Nanobody variants against a parvulin-like PPIase

The nanobody covered a surface of the parvulin-like PPIase made up of a hydrophobic patch of methionine, leucine, phenylalanine and histidine side chains, together with the loops around it. All structures and outcomes here were computed predictions, and real binding may differ.

Target sequence: MPSNKEAGFRNNTHREHTMAQAQARHILVEDEALCNELKTKIVGGEDFADVAREHSTCPSARSGGDLGSFGPGQMVPEFDTVVFSAELNEVQGPVKTQFGYHLIEVTSRSD

Starting nanobody: QVQLVETGGGLVQPGGSLRLSCAASGFSVDLYNAGWARQVPGKGLEWVSRIRKSGSTDYQDSVKGRFTISRDNAKSTVYLQMNSLKPEDTAVYYCAKLNGKNWLGNNLWGQGTQVTVSS

Numbering is sequential along each chain and follows no antibody scheme. In the starting design, CDR3 residue L104 sat against target H26, L67, M75, F79, F99 and H102, while binder W103 lay on target P59. The backbones of binder L104 and N106 were hydrogen-bonded to those of target V76 and Q74, respectively. From the framework, K43 formed a salt bridge with target E30, and L45, W47 and W109 covered the area around target P59, Q98 and F99.

1. The N102H/L104I variant was predicted to bind the target better than the starting design. In CDR3, N102 had lacked a consistent partner, whereas the histidine ring lay against target F70 and M75. I104 kept the backbone bond to target V76 and most of leucine's hydrophobic contacts, and binder N99 gained a hydrogen bond to the backbone of target Q74. The added packing may have helped, though neither mutation could be credited alone. Both were carried forward.

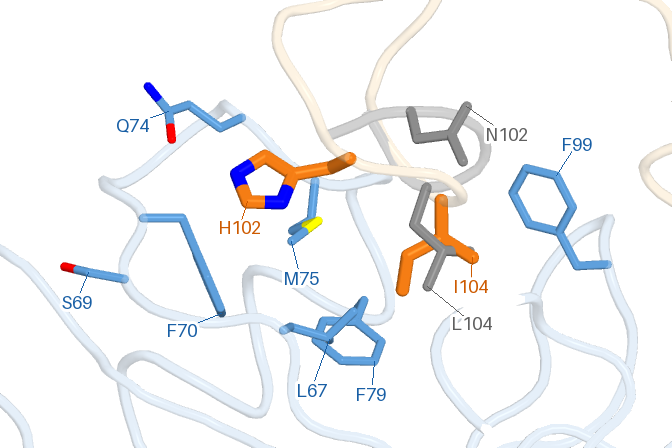
N102H and L104I near target F70, M75, F79 and F99, with old side chains in gray, new ones in orange and target residues in blue. In every panel, a dashed line is a polar contact in that particular model; a bond that most other predictions lack is treated as absent in the text.

2. Applied to the best design so far, R52E and K101Q were predicted to be beneficial for binding. Position 52 in CDR2 had no lasting contact with the target before or after, and K101 in CDR3 gave up only a glancing touch on target L67. The pair made the binder's net charge more negative, but the contacts did not explain the gain. Both were kept.

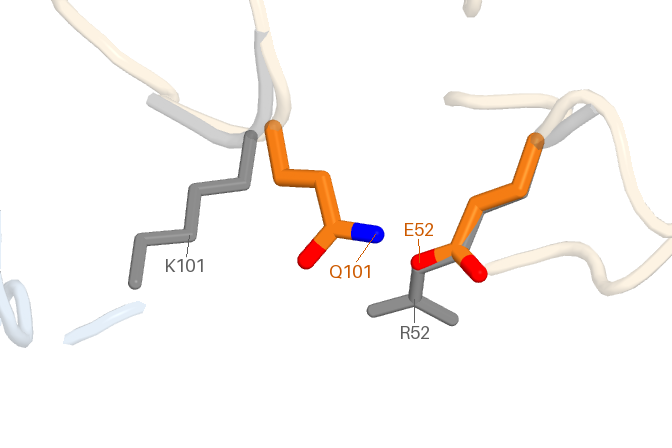
R52E and K101Q, with the old binder laid onto the new pose and no target residue close enough to draw.

3. With I104L and N106M added, the complex was expected to be far less stable. I104 had occupied the hydrophobic patch, and N106 had paired with the backbone of target Q74. The variant could not be placed reliably on the target, so its contacts were unknown. Leucine had fitted in the starting design, which cast suspicion on the methionine without proving it responsible.

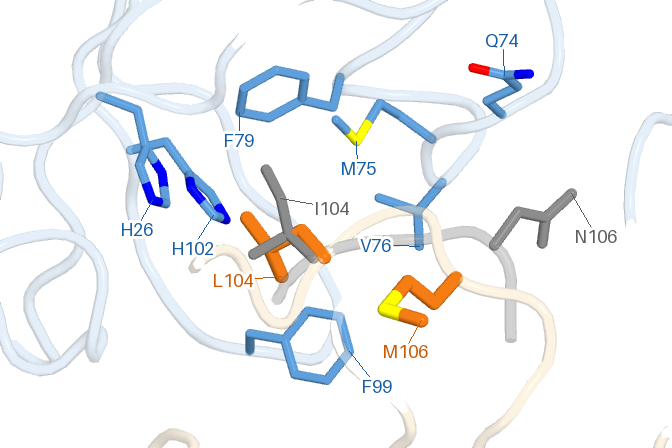
I104L and N106M with target H26, Q74, M75, V76 and F79.

4. W103V with G105F was a large predicted loss for binding. In CDR3, the smaller valine left target C58 and P59 and met target F99 instead. Phenylalanine pressed against target Q74 and M75, which glycine had only brushed, and the hydrogen bonds from binder G44 to target E30 and binder N99 to target Q74 disappeared. Removing bulk at one point of the loop and adding it at another probably spoiled the fit.

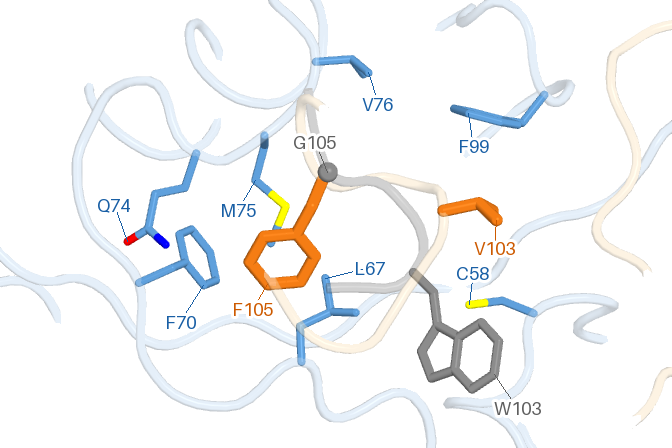
W103V and G105F with target C58, Q74, M75, V76 and F99.

5. When H102L and G105W were introduced into the best design so far, modelled binding was greatly weakened. Binder residue 102 traded target F70 and M75 for S60 and L67, and the tryptophan lay on target Q74 and M75. The nanobody shifted, separating its W103 from target C58 and its I104 from target H102. A large ring in place of glycine may have forced this movement.

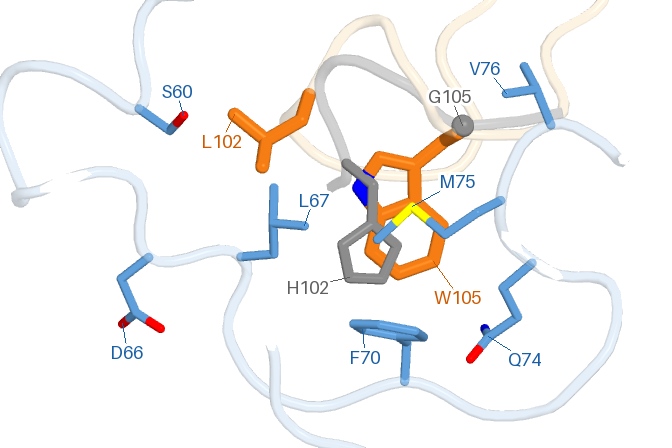
H102L and G105W with target S60, L67, F70, Q74 and M75.

6. Once D58E and G105R were in the sequence, predicted affinity was much lower. D58 in CDR2 had formed a salt bridge with target R62, and G105 had lain close to target Q74, M75 and V76. No dependable arrangement of the complex emerged. Glutamate preserves the negative charge, so arginine was the more drastic change, but either could have contributed.

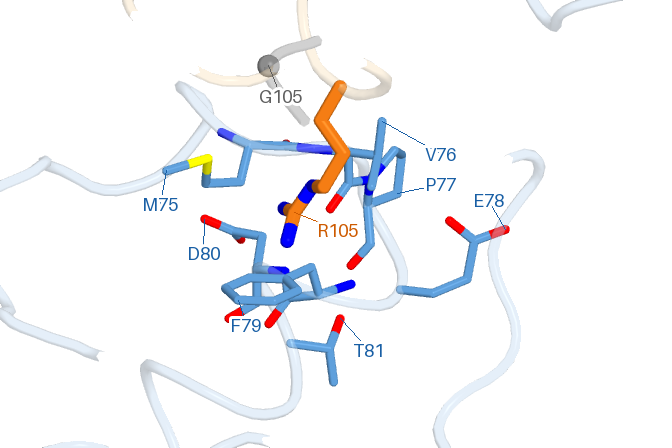
G105R, with the variant laid onto the earlier design's pose, near target M75, V76, P77 and E78.

7. The K97I/N99G variant was predicted to bind the target worse. At the start of CDR3, glycine gave up the hydrogen bond from N99 to the backbone of target Q74. In exchange, binder I97 and L108 met target F9, and binder N106 gained bonds to the backbone of target G73 and M75. These additions evidently did not compensate, perhaps because glycine made the loop more flexible.

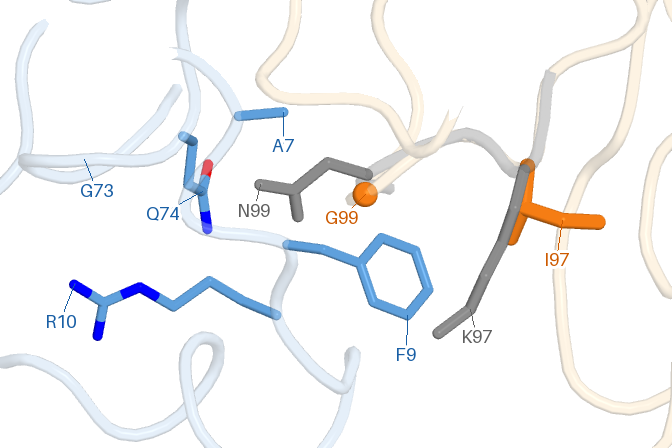
K97I and N99G with target F9, R10, G73 and Q74.

8. Applied together, H102N and I104L were predicted to be detrimental to binding. They restored the starting residues at both positions. Asparagine touched target L67 and M75 but not F70, and leucine stayed in the hydrophobic patch but lost target M75. The result agreed with variant 1 in favoring histidine and isoleucine as a pair, again without separating their effects.

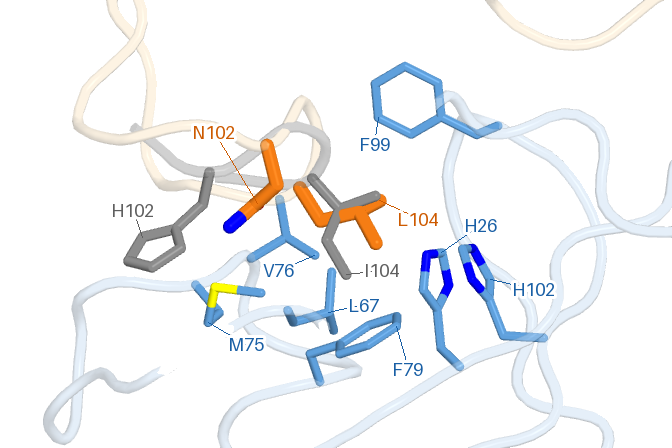
H102N and I104L with target H26, L67, M75, F79 and F99.

9. With W103Y alone, the complex was expected to be much less stable. Tyrosine retained the contacts with target C58 and P59 and added target F99, while binder H102 moved from target F70 to L67. These modest changes did not account for so large a drop. One possibility was that the hydroxyl was poorly accommodated among mostly nonpolar neighbors.

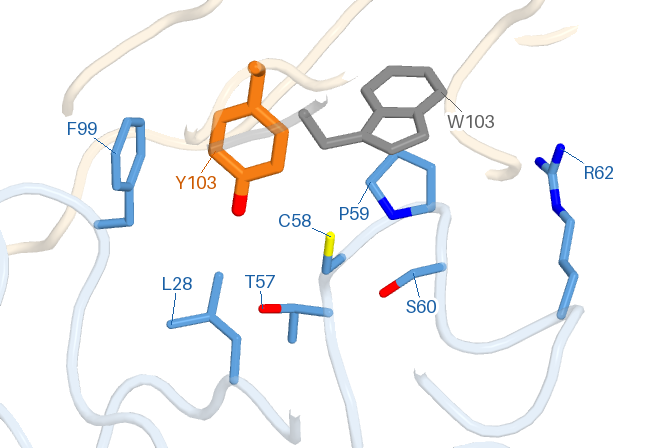
W103Y with target C58, P59, S60 and F99.

10. N99V with W103Y was a predicted loss for binding. Valine, whose side chain cannot form hydrogen bonds, simply rested against target Q74. Tyrosine stayed on target C58 and P59, and binder H102 left target F70 to bond with the backbone of target L67. The loss was milder than with W103Y alone, suggesting that valine partly offset the cost of tyrosine.

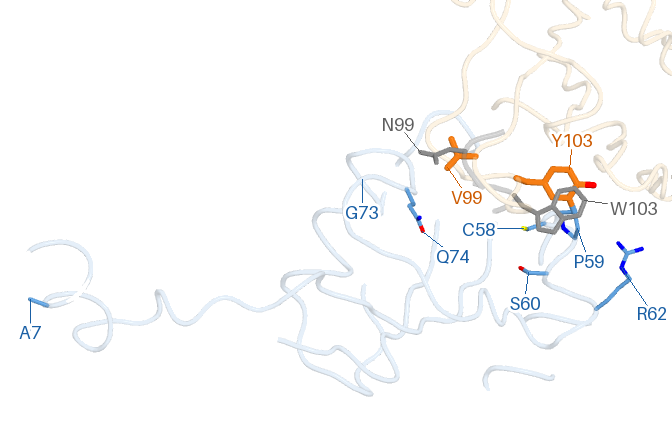
N99V and W103Y with target C58, P59, G73 and Q74.

11. When D58F was introduced into the best design so far, computed binding was sharply weakened. The CDR2 salt bridge with target R62 vanished, and the phenyl ring found no stable partner. Binder H102 also lost target F70. As a single mutation, this pointed to the value of a negative charge facing the target's arginine.

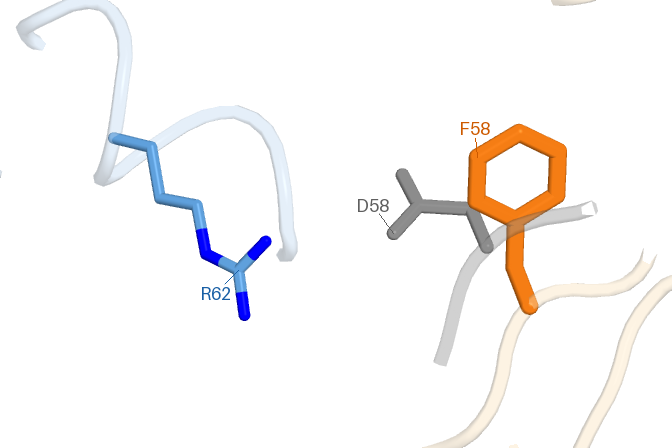
D58F with target R62.

12. Once G105K was in the sequence, predicted affinity was far lower. Glycine had sat close to target Q74, M75 and V76, and with lysine the nanobody had no convincing placement. Position 105 alone was therefore enough to disrupt the modelled complex. There may have been too little room for a long, charged side chain, or the loop may have needed glycine's backbone freedom.

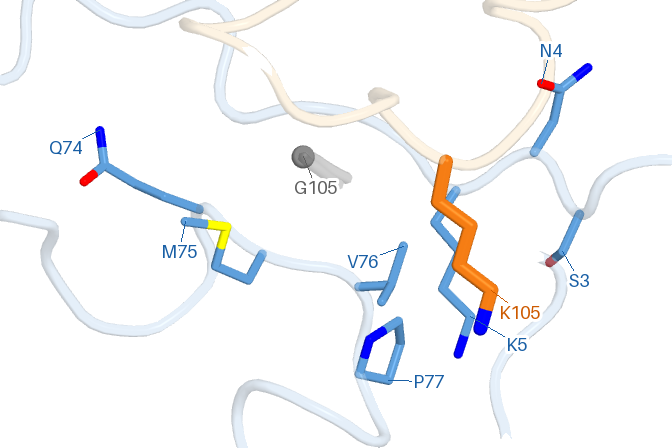
G105K, with the variant laid onto the earlier design's pose, near target N4, Q74, M75 and V76.

13. The D58L/L108D variant was predicted to bind the target worse. Leucine only grazed target R62 and could not replace the salt bridge. In CDR3, residue 108 lost its faint contact with target N4, and elsewhere binder G44 and N99 lost their hydrogen bonds to the target. The direction matched D58F, although the share due to L108D was unknown.

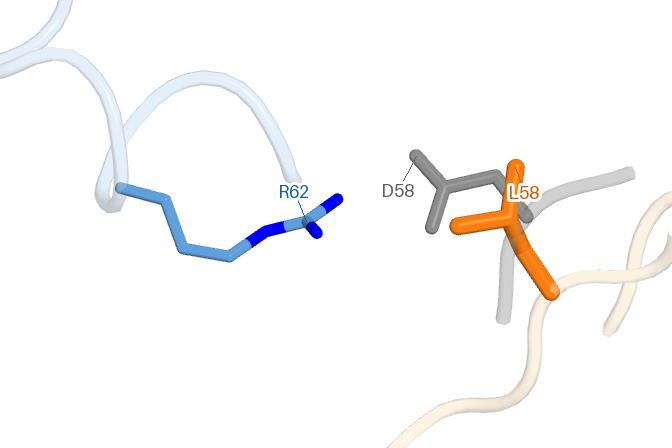
D58L with target R62.

14. Applied to the best design so far, W103F was predicted to be highly beneficial for binding. Phenylalanine kept an aromatic ring against target P59, a favorable pairing, but no longer reached target C58. Next door, binder H102 left target F70, settled against target L67 and bonded to its backbone. Binder N99 lost its bond to target Q74, and binder I104 lost target H102, so the gain was not simply a matter of more contact. A compact ring without tyrosine's hydroxyl probably seated the loop better. W103F was carried forward.

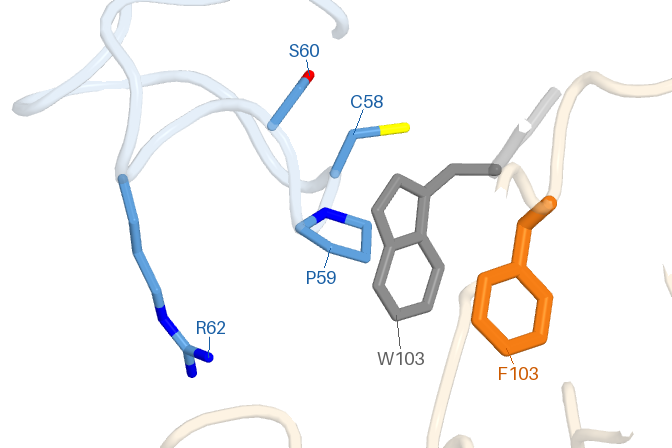
W103F with target C58, P59, S60 and R62.

15. With G105T added to this new design, the complex was expected to be less stable. Threonine made fuller contact with target Q74 and M75 than glycine had, but binder H102 lost its own contact with M75. Even a fairly small side chain here seemed to disturb the packing of the loop.

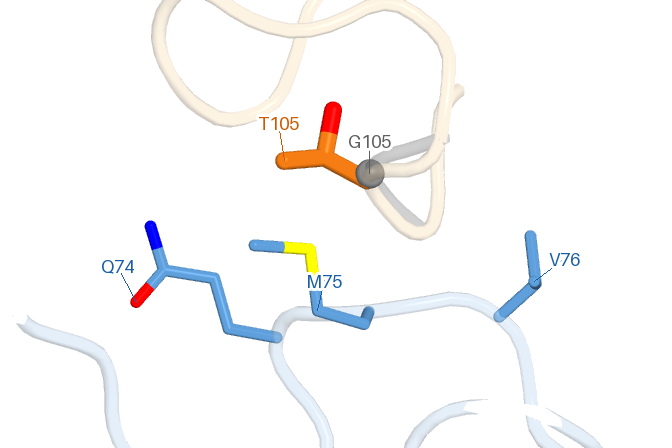
G105T with target Q74, M75 and V76.

16. H102S in the binder was a large predicted loss for binding. Histidine had lain against target L67 and M75 and bonded to the L67 backbone, whereas serine scarcely reached L67. Binder I104 regained target H102, which did not make up the difference. Serine can form hydrogen bonds too, but it apparently lacked the reach and flat packing surface of the ring.

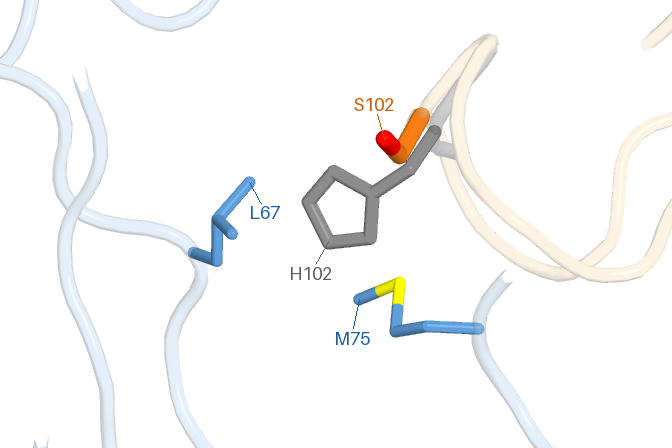
H102S with target L67 and M75.

17. When F103M and N106S were introduced into the best design so far, modelled binding was severely weakened. The mutations removed the ring on target P59 and altered the residue whose backbone paired with target Q74. The resulting complex was too uncertain for its contacts to be read, and neither mutation could be singled out.

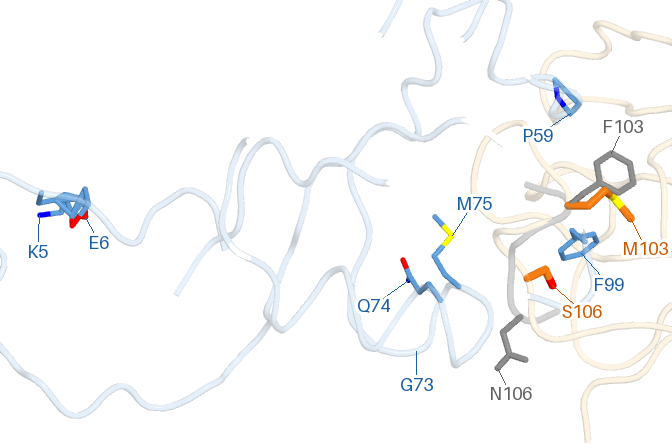
F103M and N106S with target P59, G73, Q74, M75 and F99.

18. Once D58E and G105L were in the sequence, predicted affinity was much lower. The nanobody moved on the target, with leucine resting on target M75. Despite its charge, glutamate formed no salt bridge with target R62. Its extra length may have been a poor match, or crowding at position 105 may have pulled CDR2 out of reach.

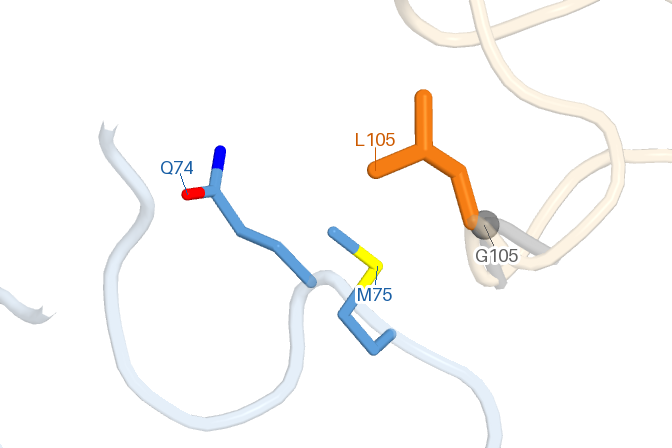
G105L with target Q74 and M75.

19. The H102N/F103I variant was predicted to bind the target far worse. Asparagine kept target M75 but lost both the packing and the hydrogen bond at target L67. Isoleucine made only marginal contact with target P59 and F99, suggesting that a branched aliphatic side chain was a poor substitute for a flat ring. Both changes may have contributed.

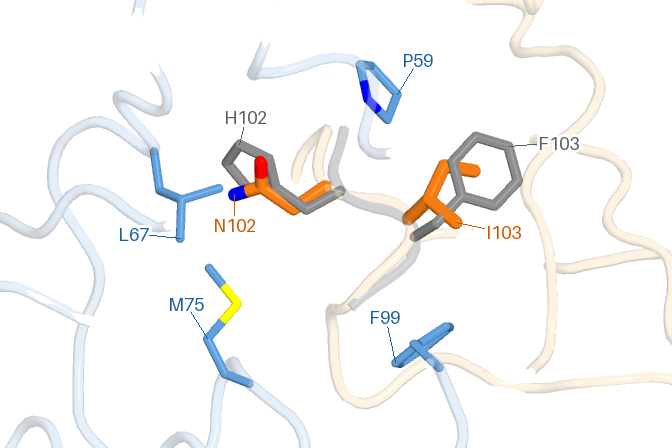
H102N and F103I with target P59, L67, M75 and F99.

The best design overall was variant 14, which carried R52E, K101Q, N102H, W103F and L104I. It was predicted to bind far better than the starting design, and its interface was modelled with confidence.

Final nanobody: QVQLVETGGGLVQPGGSLRLSCAASGFSVDLYNAGWARQVPGKGLEWVSRIEKSGSTDYQDSVKGRFTISRDNAKSTVYLQMNSLKPEDTAVYYCAKLNGQHFIGNNLWGQGTQVTVSS

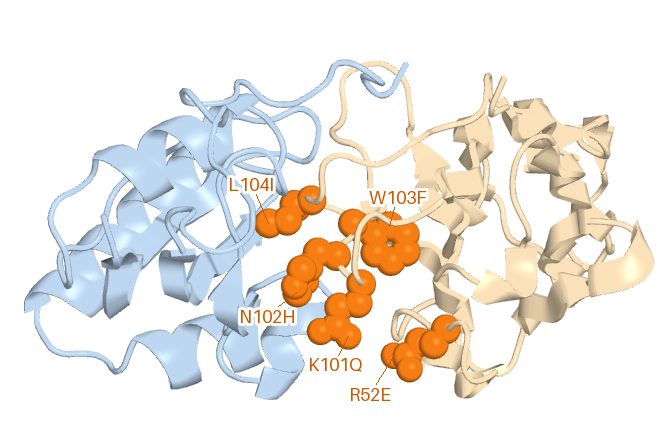
The whole final complex, with the target in pale blue, the binder in pale orange and the side chains that differ from the start as orange spheres.

Against this target, the predictions favored an interface centered on binder positions 102 to 106. Histidine did best at 102, where it combined packing on target L67 and M75 with a hydrogen bond to the L67 backbone. Phenylalanine at 103 suited target P59 much better than tryptophan or tyrosine. An aliphatic side chain at 104 covered the hydrophobic patch, with isoleucine preferred to leucine when changed together with position 102. Glycine was favored at 105, between the backbone bonds that binder I104 and N106 made to target V76 and Q74.

Outside CDR3, the predictions favored aspartate at binder position 58, opposite target R62, which also formed a salt bridge with binder D61 in the final design. Framework residues L45, W47 and W109 supplied further packing but were never varied, and binder E52 and Q101 helped as a pair without steady contacts. The predictions argued against any side chain at 105, a hydrophobic residue at 58, serine at 102 and tyrosine at 103. Non-aromatic residues at 103 and replacements of N106 also fared poorly, though they were only tried alongside other mutations.